# Designing an antibody Fv against RepL

The target is the replication/maintenance protein RepL from Burkholderiales, or possibly one domain of it. Its binding site brings together both ends of the chain and a helical stretch from the middle.

Target sequence: YGRMVRVLMELSDPAGEERIVRQRLTQQDIAERVGSSREMVNRVLKELSTGGYVSVRDGRHVIHRKLPAAW

Starting antibody Fv: VH: EVKLVESGGGLVKPGGSLKLSCAASGFTSITIGMSWIRQTPEKRLEWVATIDGIDDEKYYPDSVKGRFTISKDNARNTLYLQMSSLRSGDTALYYCTRKLLTGGLTVVWGQGTTVTVSS VL: DVLMTQTPLSLPVSLGDQASISCRSSQSLLDSDGDTDFEWYLQKPGQSPKLLIYKVSNRASGVPDRFSGSGSGTDFTLKISRVEAEDLGVYYCFQYTHSPPTFGSGTKLEIK

The two are predicted to dock like this:
Amino acid sequence: YGRMVRVLMELSDPAGEERIVRQRLTQQDIAERVGSSREMVNRVLKELSTGGYVSVRDGRHVIHRKLPAAW
Amino acid sequence: EVKLVESGGGLVKPGGSLKLSCAASGFTSITIGMSWIRQTPEKRLEWVATIDGIDDEKYYPDSVKGRFTISKDNARNTLYLQMSSLRSGDTALYYCTRKLLTGGLTVVWGQGTTVTVSS
Amino acid sequence: DVLMTQTPLSLPVSLGDQASISCRSSQSLLDSDGDTDFEWYLQKPGQSPKLLIYKVSNRASGVPDRFSGSGSGTDFTLKISRVEAEDLGVYYCFQYTHSPPTFGSGTKLEIK
């Protein structure tokens, strides 16, 4: 999870109170970068979306809030 | 619906070793973090270790770094704390915790297991 | 390490009173992203701690609205508008803005 957070933060740019991921990344693209399964990435993204942390706008991930820490 | 049960505590002499276990059941939500937190006899709470629930990255405070190792067994749904070079200051009630990624965030605590280092 | 100082250490109350518990940090808990990773926990007698308040002021699921959190920077407050018997125990503040994460020393809420 911490690696996924770092990838999303590194690949996004600030846009007001949000961050927008520059590339239209697939779940497989994210999985390969973090060394996780596509299924796990999908589950994490779904829960982050349900919690209001992440959404998809025009095919790009948008980060609305600081992503949760593991502790 | 979710439960954490710690075990493996006991009485140990200074310099000794002990391995704690934390068995988890009833979990359907994503665990993003698993931690050990201890409560001293003075009732102070201290963070001891965290393992990322997905990426397996491990974090320790300087007070235990090099002496304690957090690990997990996904097949048994169990968290471990391997403790070595124990000191009297390590005497505490050791809790395991899980941080669950649900629509919000939830933290689940076990009941704790007692470690006593005789001084 | 960030030192978390709670006052008072013991707070005797009558049922139905308002209670107020303070927590001060040795460093600002506002991070570069504008977040404040500050929580309140309650440990009832014989139980493990349970989350009450996250991100300074948000009540955890199932926590009554008589609990409220406030503060910023280094000064944080937990208020209980009408104390009930189930609210008795030890309250801990907790920060994870800075590594290592640290807890306050605790405030015992007890009956006069």

Both the complexes and the binding outcomes are computed, not measured. Numbering runs sequentially along each chain rather than following an antibody scheme. Each mutant is made from the running best and compared with it.

## The target helix and the light-chain loops

Heavy-chain I30, in CDR-H1, rests against R43, V44 and E47 on a target helix. What does I30W do?

Predicted affinity falls sharply. The tryptophan keeps no stable contact with RepL, although heavy-chain I32 and I54 now reach target A70 and V44, respectively. The indole is probably too bulky to lie where isoleucine does.

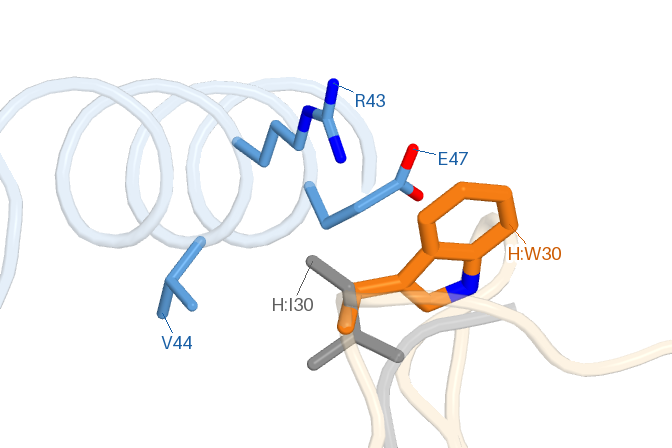
Heavy-chain I30W beside target R43, V44 and E47, with the old side chain gray, the new one orange and target residues blue. In every panel, a dashed line is a polar contact in that particular model; only those that persist from model to model count as bonds in the text.

Light-chain Y96, in CDR-L3, touches target A69 and W71. Does removing its hydroxyl with Y96F matter?

The modelled interaction is about as strong as before, and the substitution is not kept. Phenylalanine touches the same residues, suggesting that the ring does most of the work.

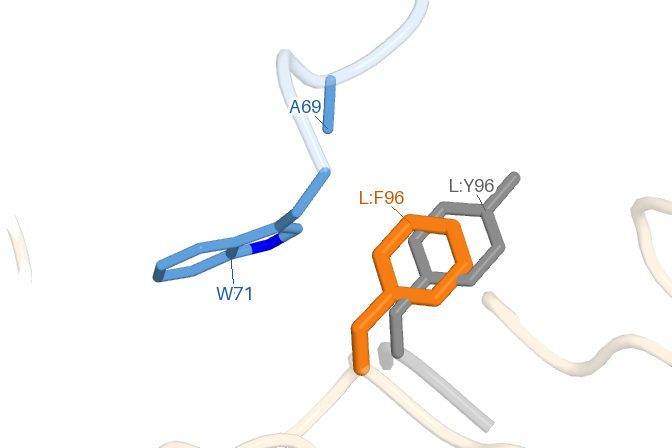
Light-chain Y96F with target A69 and W71.

Light-chain D31, in CDR-L1, forms a salt bridge with target K66. What follows from lengthening it with D31E?

This is predicted to strengthen binding, and the mutant becomes the running best. Glutamate keeps the salt bridge and also lies against K66, plausibly thanks to its extra methylene. In the heavy chain, W47 gains contact with target W71 and the G103 backbone hydrogen-bonds to target E47, while D55 stops packing against target Y1.

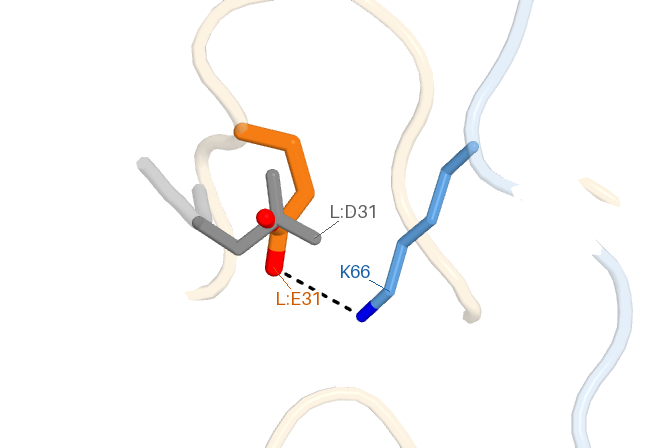
Light-chain D31E with target K66, the old binder laid onto the new pose.

## Around the target's terminal tryptophan

Heavy-chain S35, in CDR-H1, only grazes target W71. How does the hydrophobic substitution S35I fare?

Predicted affinity is essentially unchanged, so serine stays. Isoleucine does pack against W71, but heavy-chain T50 loses target A70 and heavy-chain K99 loses its hydrogen bond to the W71 backbone. The gain and losses may cancel.

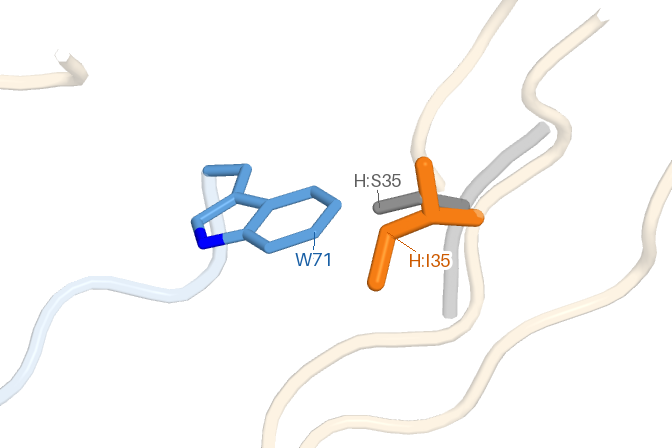
Heavy-chain S35I with target W71.

Light-chain P101, in CDR-L3, sits against target W71. What happens with P101W?

The modelled interaction gets much weaker, and the complex has no reliable arrangement from which to read contacts. A rigid indole may simply not fit beside the target's own.

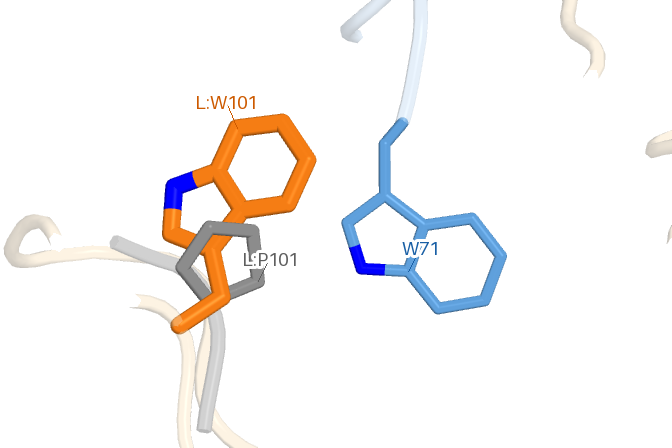
Light-chain P101W with target W71, the mutant laid onto the earlier design's pose.

## The heavy-chain loops

Heavy-chain I32, in CDR-H1, contacts target Y1. What comes of making it aromatic with I32Y?

The substitution is predicted to weaken binding greatly, and the antibody's placement becomes uncertain. Tyrosines can stack, but this position may lack the room or geometry for it.

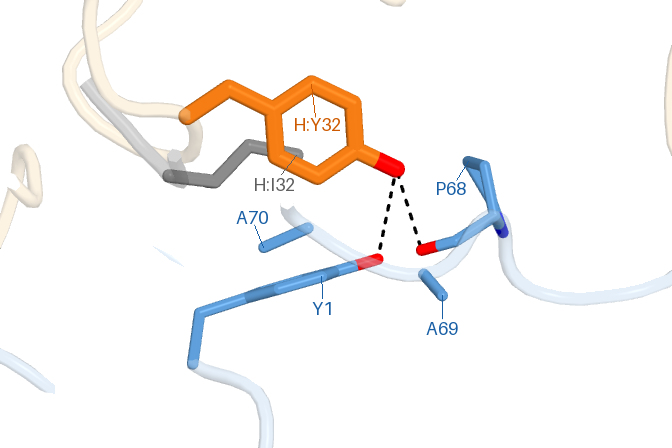
Heavy-chain I32Y with target Y1, P68, A69 and A70.

In the running best, heavy-chain I30 touches target R43 and V44. How does the polar substitution I30Q compare?

Predicted affinity drops steeply, with no dependable binding geometry. Valine and the hydrocarbon stem of arginine offer a nonpolar surface, which an amide probably suits poorly.

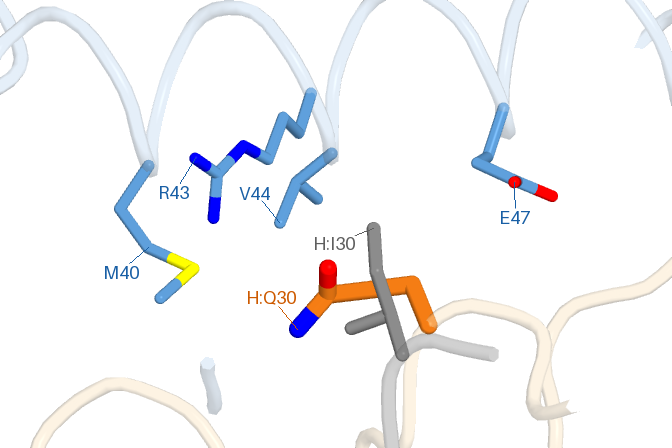
Heavy-chain I30Q with target M40, R43, V44 and E47.

Heavy-chain G33, in CDR-H1, makes only glancing contact with target A70. What is the effect of G33R?

The modelled interaction becomes far weaker, and no convincing complex emerges. Arginine may crowd the end of the target chain, or the loop may need glycine's backbone freedom.

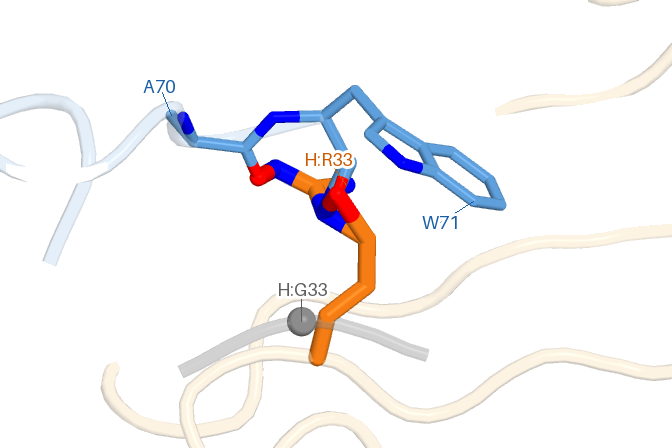
Heavy-chain G33R with target A70 and W71.

Heavy-chain V107, in CDR-H3, has no consistent contact with RepL. Does V107L make a difference?

Predicted affinity falls a long way. Leucine just brushes target W71, and the antibody shifts on the target. Heavy-chain I30 loses target R43 and V44, while heavy-chain T31 picks up V44 and a hydrogen bond to E47. Heavy-chain T50 trades target A70 for a hydrogen bond to the W71 backbone. The added bulk seems to act indirectly, by changing how the loops sit.

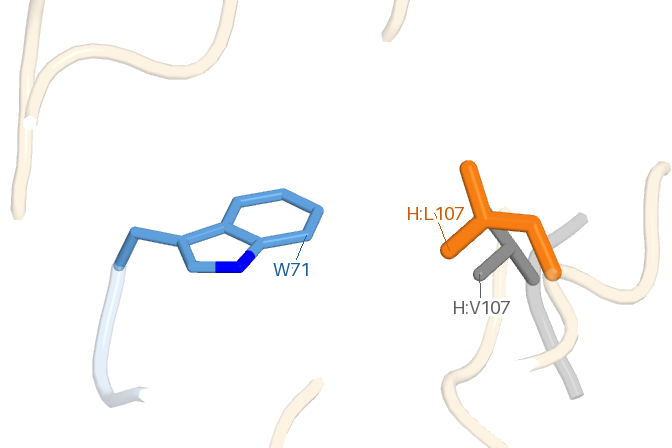
Heavy-chain V107L with target W71.

Heavy-chain D52, in CDR-H2, hydrogen-bonds to the backbone of target Y1 and G2 and leans on Y1. What does D52Y bring?

It is predicted to weaken binding severely, leaving the pose unresolved. A compact carboxylate suits backbone hydrogen-bond donors, and tyrosine probably cannot reproduce that arrangement.

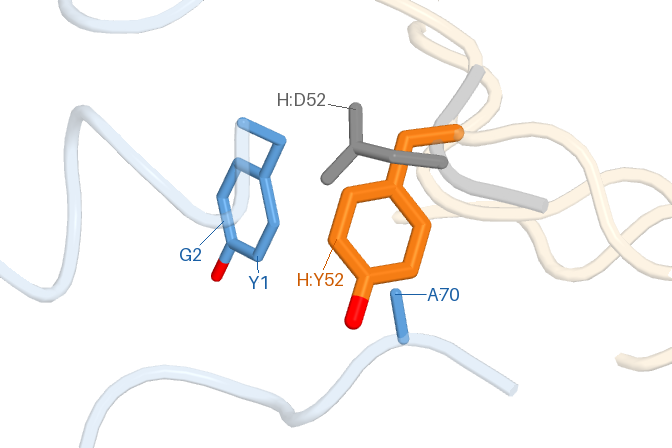
Heavy-chain D52Y with target Y1, G2 and A70.

Heavy-chain K99, in CDR-H3, hydrogen-bonds to the backbone of target A69 and W71 and lies along W71. How does K99F turn out?

The modelled interaction gets much weaker, and the Fv cannot be placed with confidence. Phenylalanine cannot donate hydrogen bonds to backbone oxygens as lysine does, which is a likely cause.

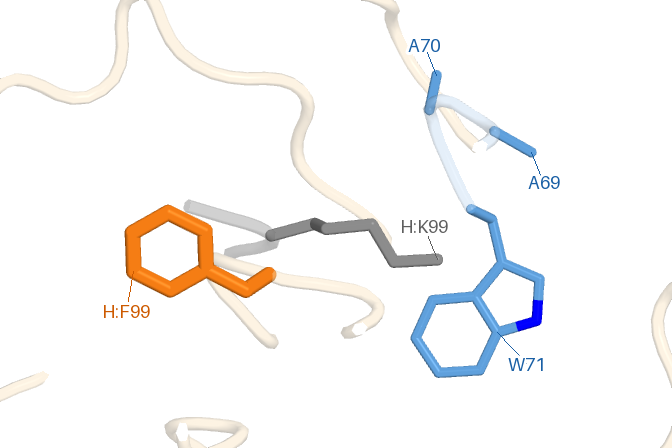
Heavy-chain K99F with target A69, A70 and W71, the mutant laid onto the earlier design's pose.

Heavy-chain I30 still rests on target R43 and V44. What if I30L moves its branch point?

Predicted affinity rises, and I30L joins light-chain D31E in the running best. Leucine touches the same residues, so the contacts alone do not explain the gain. With tryptophan and glutamine both disfavored, the position appears to suit a medium-sized aliphatic side chain.

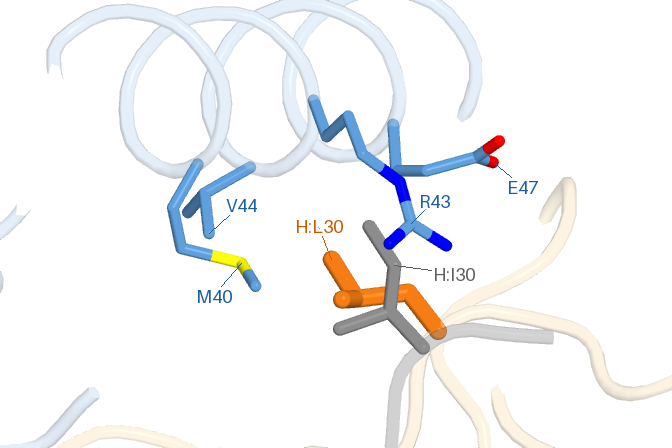
Heavy-chain I30L with target M40, R43, V44 and E47.

Heavy-chain L30 now covers target R43 and V44, while heavy-chain D52 holds the backbone of target Y1 and G2. What results from L30Y + D52G?

Together they are predicted to weaken binding greatly, and no trustworthy pose remains. Bulk against the helix and loss of the carboxylate are both plausible causes, which this mutant cannot separate.

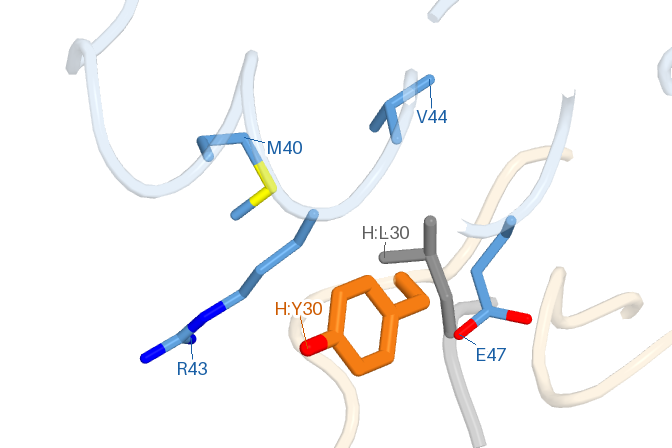
Heavy-chain L30Y with target M40, R43, V44 and E47.

Heavy-chain I32 touches target Y1, and heavy-chain I54, in CDR-H2, touches target Y1 and M40. How does I32L + I54F compare?

Predicted affinity falls sharply. Yet both positions keep their partners, with leucine adding target P68 and phenylalanine adding target V44. These contacts do not account for the loss, and neither substitution can be singled out. Touching more of the target need not mean fitting it better.

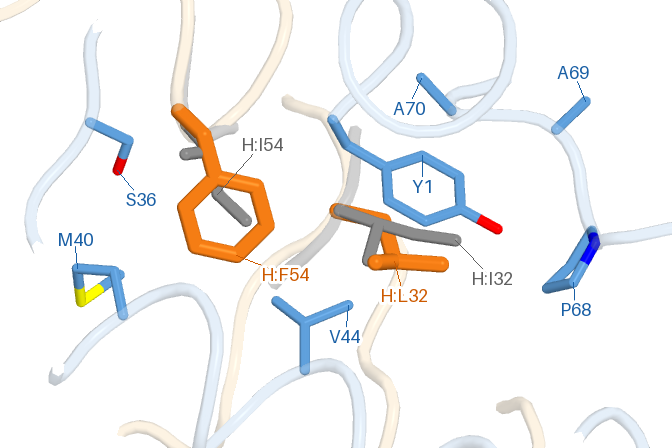
Heavy-chain I32L + I54F with target Y1, S36, M40, V44, P68, A69 and A70.

Heavy-chain D52 hydrogen-bonds to the backbone of target Y1 and G2. What about D52I, which is nonpolar but nearer aspartate's size than tyrosine is?

The modelled interaction is far weaker, with no well-defined complex. This points to lost hydrogen bonding rather than bulk alone.

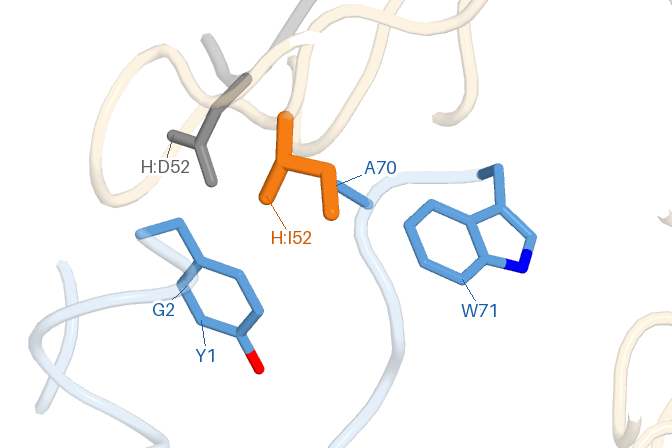
Heavy-chain D52I with target Y1, G2, A70 and W71, the mutant laid onto the earlier design's pose.

## The two ends of the target chain

Light-chain D35, in CDR-L1, lies against target K66. What does D35W change?

Predicted affinity stays about level, and aspartate is retained. Tryptophan rests on target R65 instead, perhaps exchanging one contact for another of similar worth.

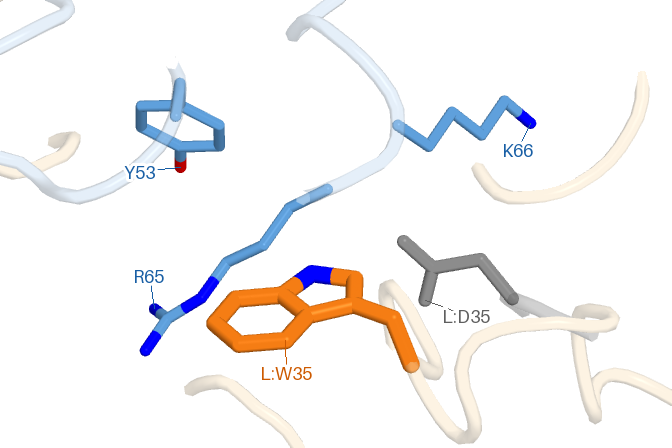
Light-chain D35W with target Y53, R65 and K66.

Light-chain T36 makes no lasting target contact, while light-chain P101 touches target W71. What is the outcome of T36S + P101L?

The modelled interaction gets stronger, and both substitutions enter the running best. Serine has no steady contact either, and leucine stays against W71. Heavy-chain S35, I37 and V107 now pack around that tryptophan too. In exchange, heavy-chain Y59 loses W71, heavy-chain K99 loses its hydrogen bond to the W71 backbone, and heavy-chain T50 loses target A70. Leucine, smaller than the tryptophan tried here, may help W71 settle deeper between the antibody chains, though its effect is not isolated from that of T36S.

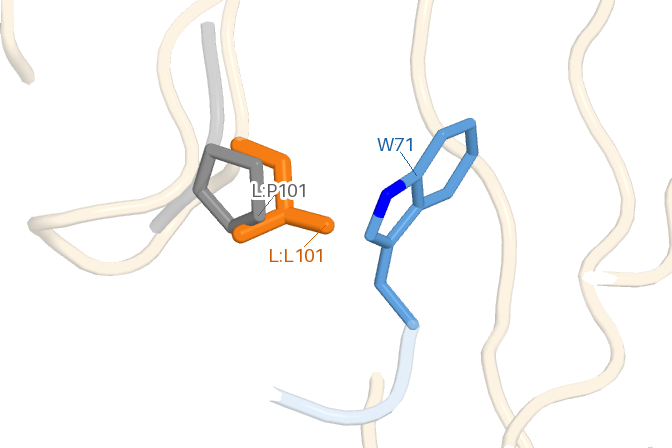
Light-chain P101L with target W71.

Heavy-chain D52 still contacts target Y1 and bonds to the backbone of Y1 and G2. How does D52F fare in this setting?

Predicted affinity drops steeply, and the binding mode is uncertain. Like tyrosine and isoleucine, phenylalanine removes the carboxylate, which appears to anchor the start of the target chain.

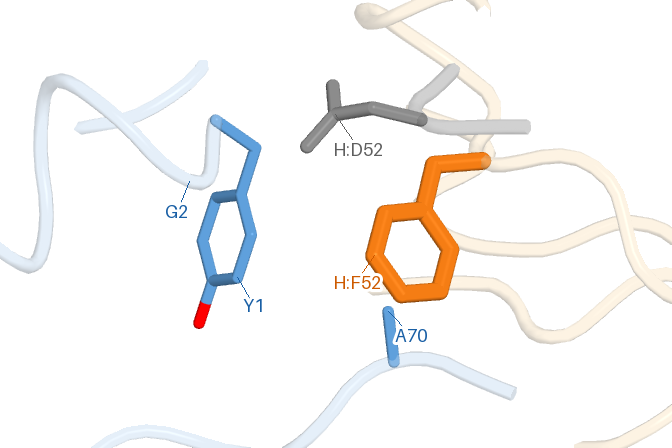
Heavy-chain D52F with target Y1, G2 and A70.

## The whole interface

The best design overall carries heavy-chain I30L and light-chain D31E + T36S + P101L. It is predicted to bind far more strongly than the starting Fv, and its interface is modelled with confidence.

Final sequence: VH: EVKLVESGGGLVKPGGSLKLSCAASGFTSLTIGMSWIRQTPEKRLEWVATIDGIDDEKYYPDSVKGRFTISKDNARNTLYLQMSSLRSGDTALYYCTRKLLTGGLTVVWGQGTTVTVSS VL: DVLMTQTPLSLPVSLGDQASISCRSSQSLLESDGDSDFEWYLQKPGQSPKLLIYKVSNRASGVPDRFSGSGSGTDFTLKISRVEAEDLGVYYCFQYTHSPLTFGSGTKLEIK

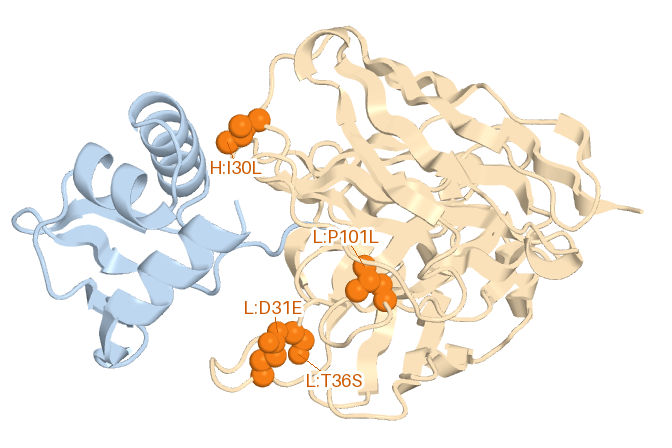
The whole final complex, with RepL pale blue, the antibody pale orange and side chains that differ from the start as orange spheres.

The predictions favor a pocket for target W71 built from both antibody chains, including heavy-chain S35, I37 and V107 and light-chain Y41, F94, Y96 and L101, that leucine being tested only alongside light-chain T36S. On the target helix they favor a medium aliphatic residue at heavy-chain 30, with leucine the best tried. Target K66 is best met by acidic side chains, with light-chain E31 and D37 forming salt bridges, while light-chain 35 is more tolerant. Heavy-chain D52 and K99 are worth preserving for their hydrogen bonds to the backbone at either end of the target.

The predictions disfavor replacing those polar anchors with hydrophobic residues, putting glutamine or tryptophan at heavy-chain 30, and placing tryptophan at light-chain 101. They also argue against added bulk at heavy-chain 32, 33 and 107, even where the original residue makes little or no contact with RepL.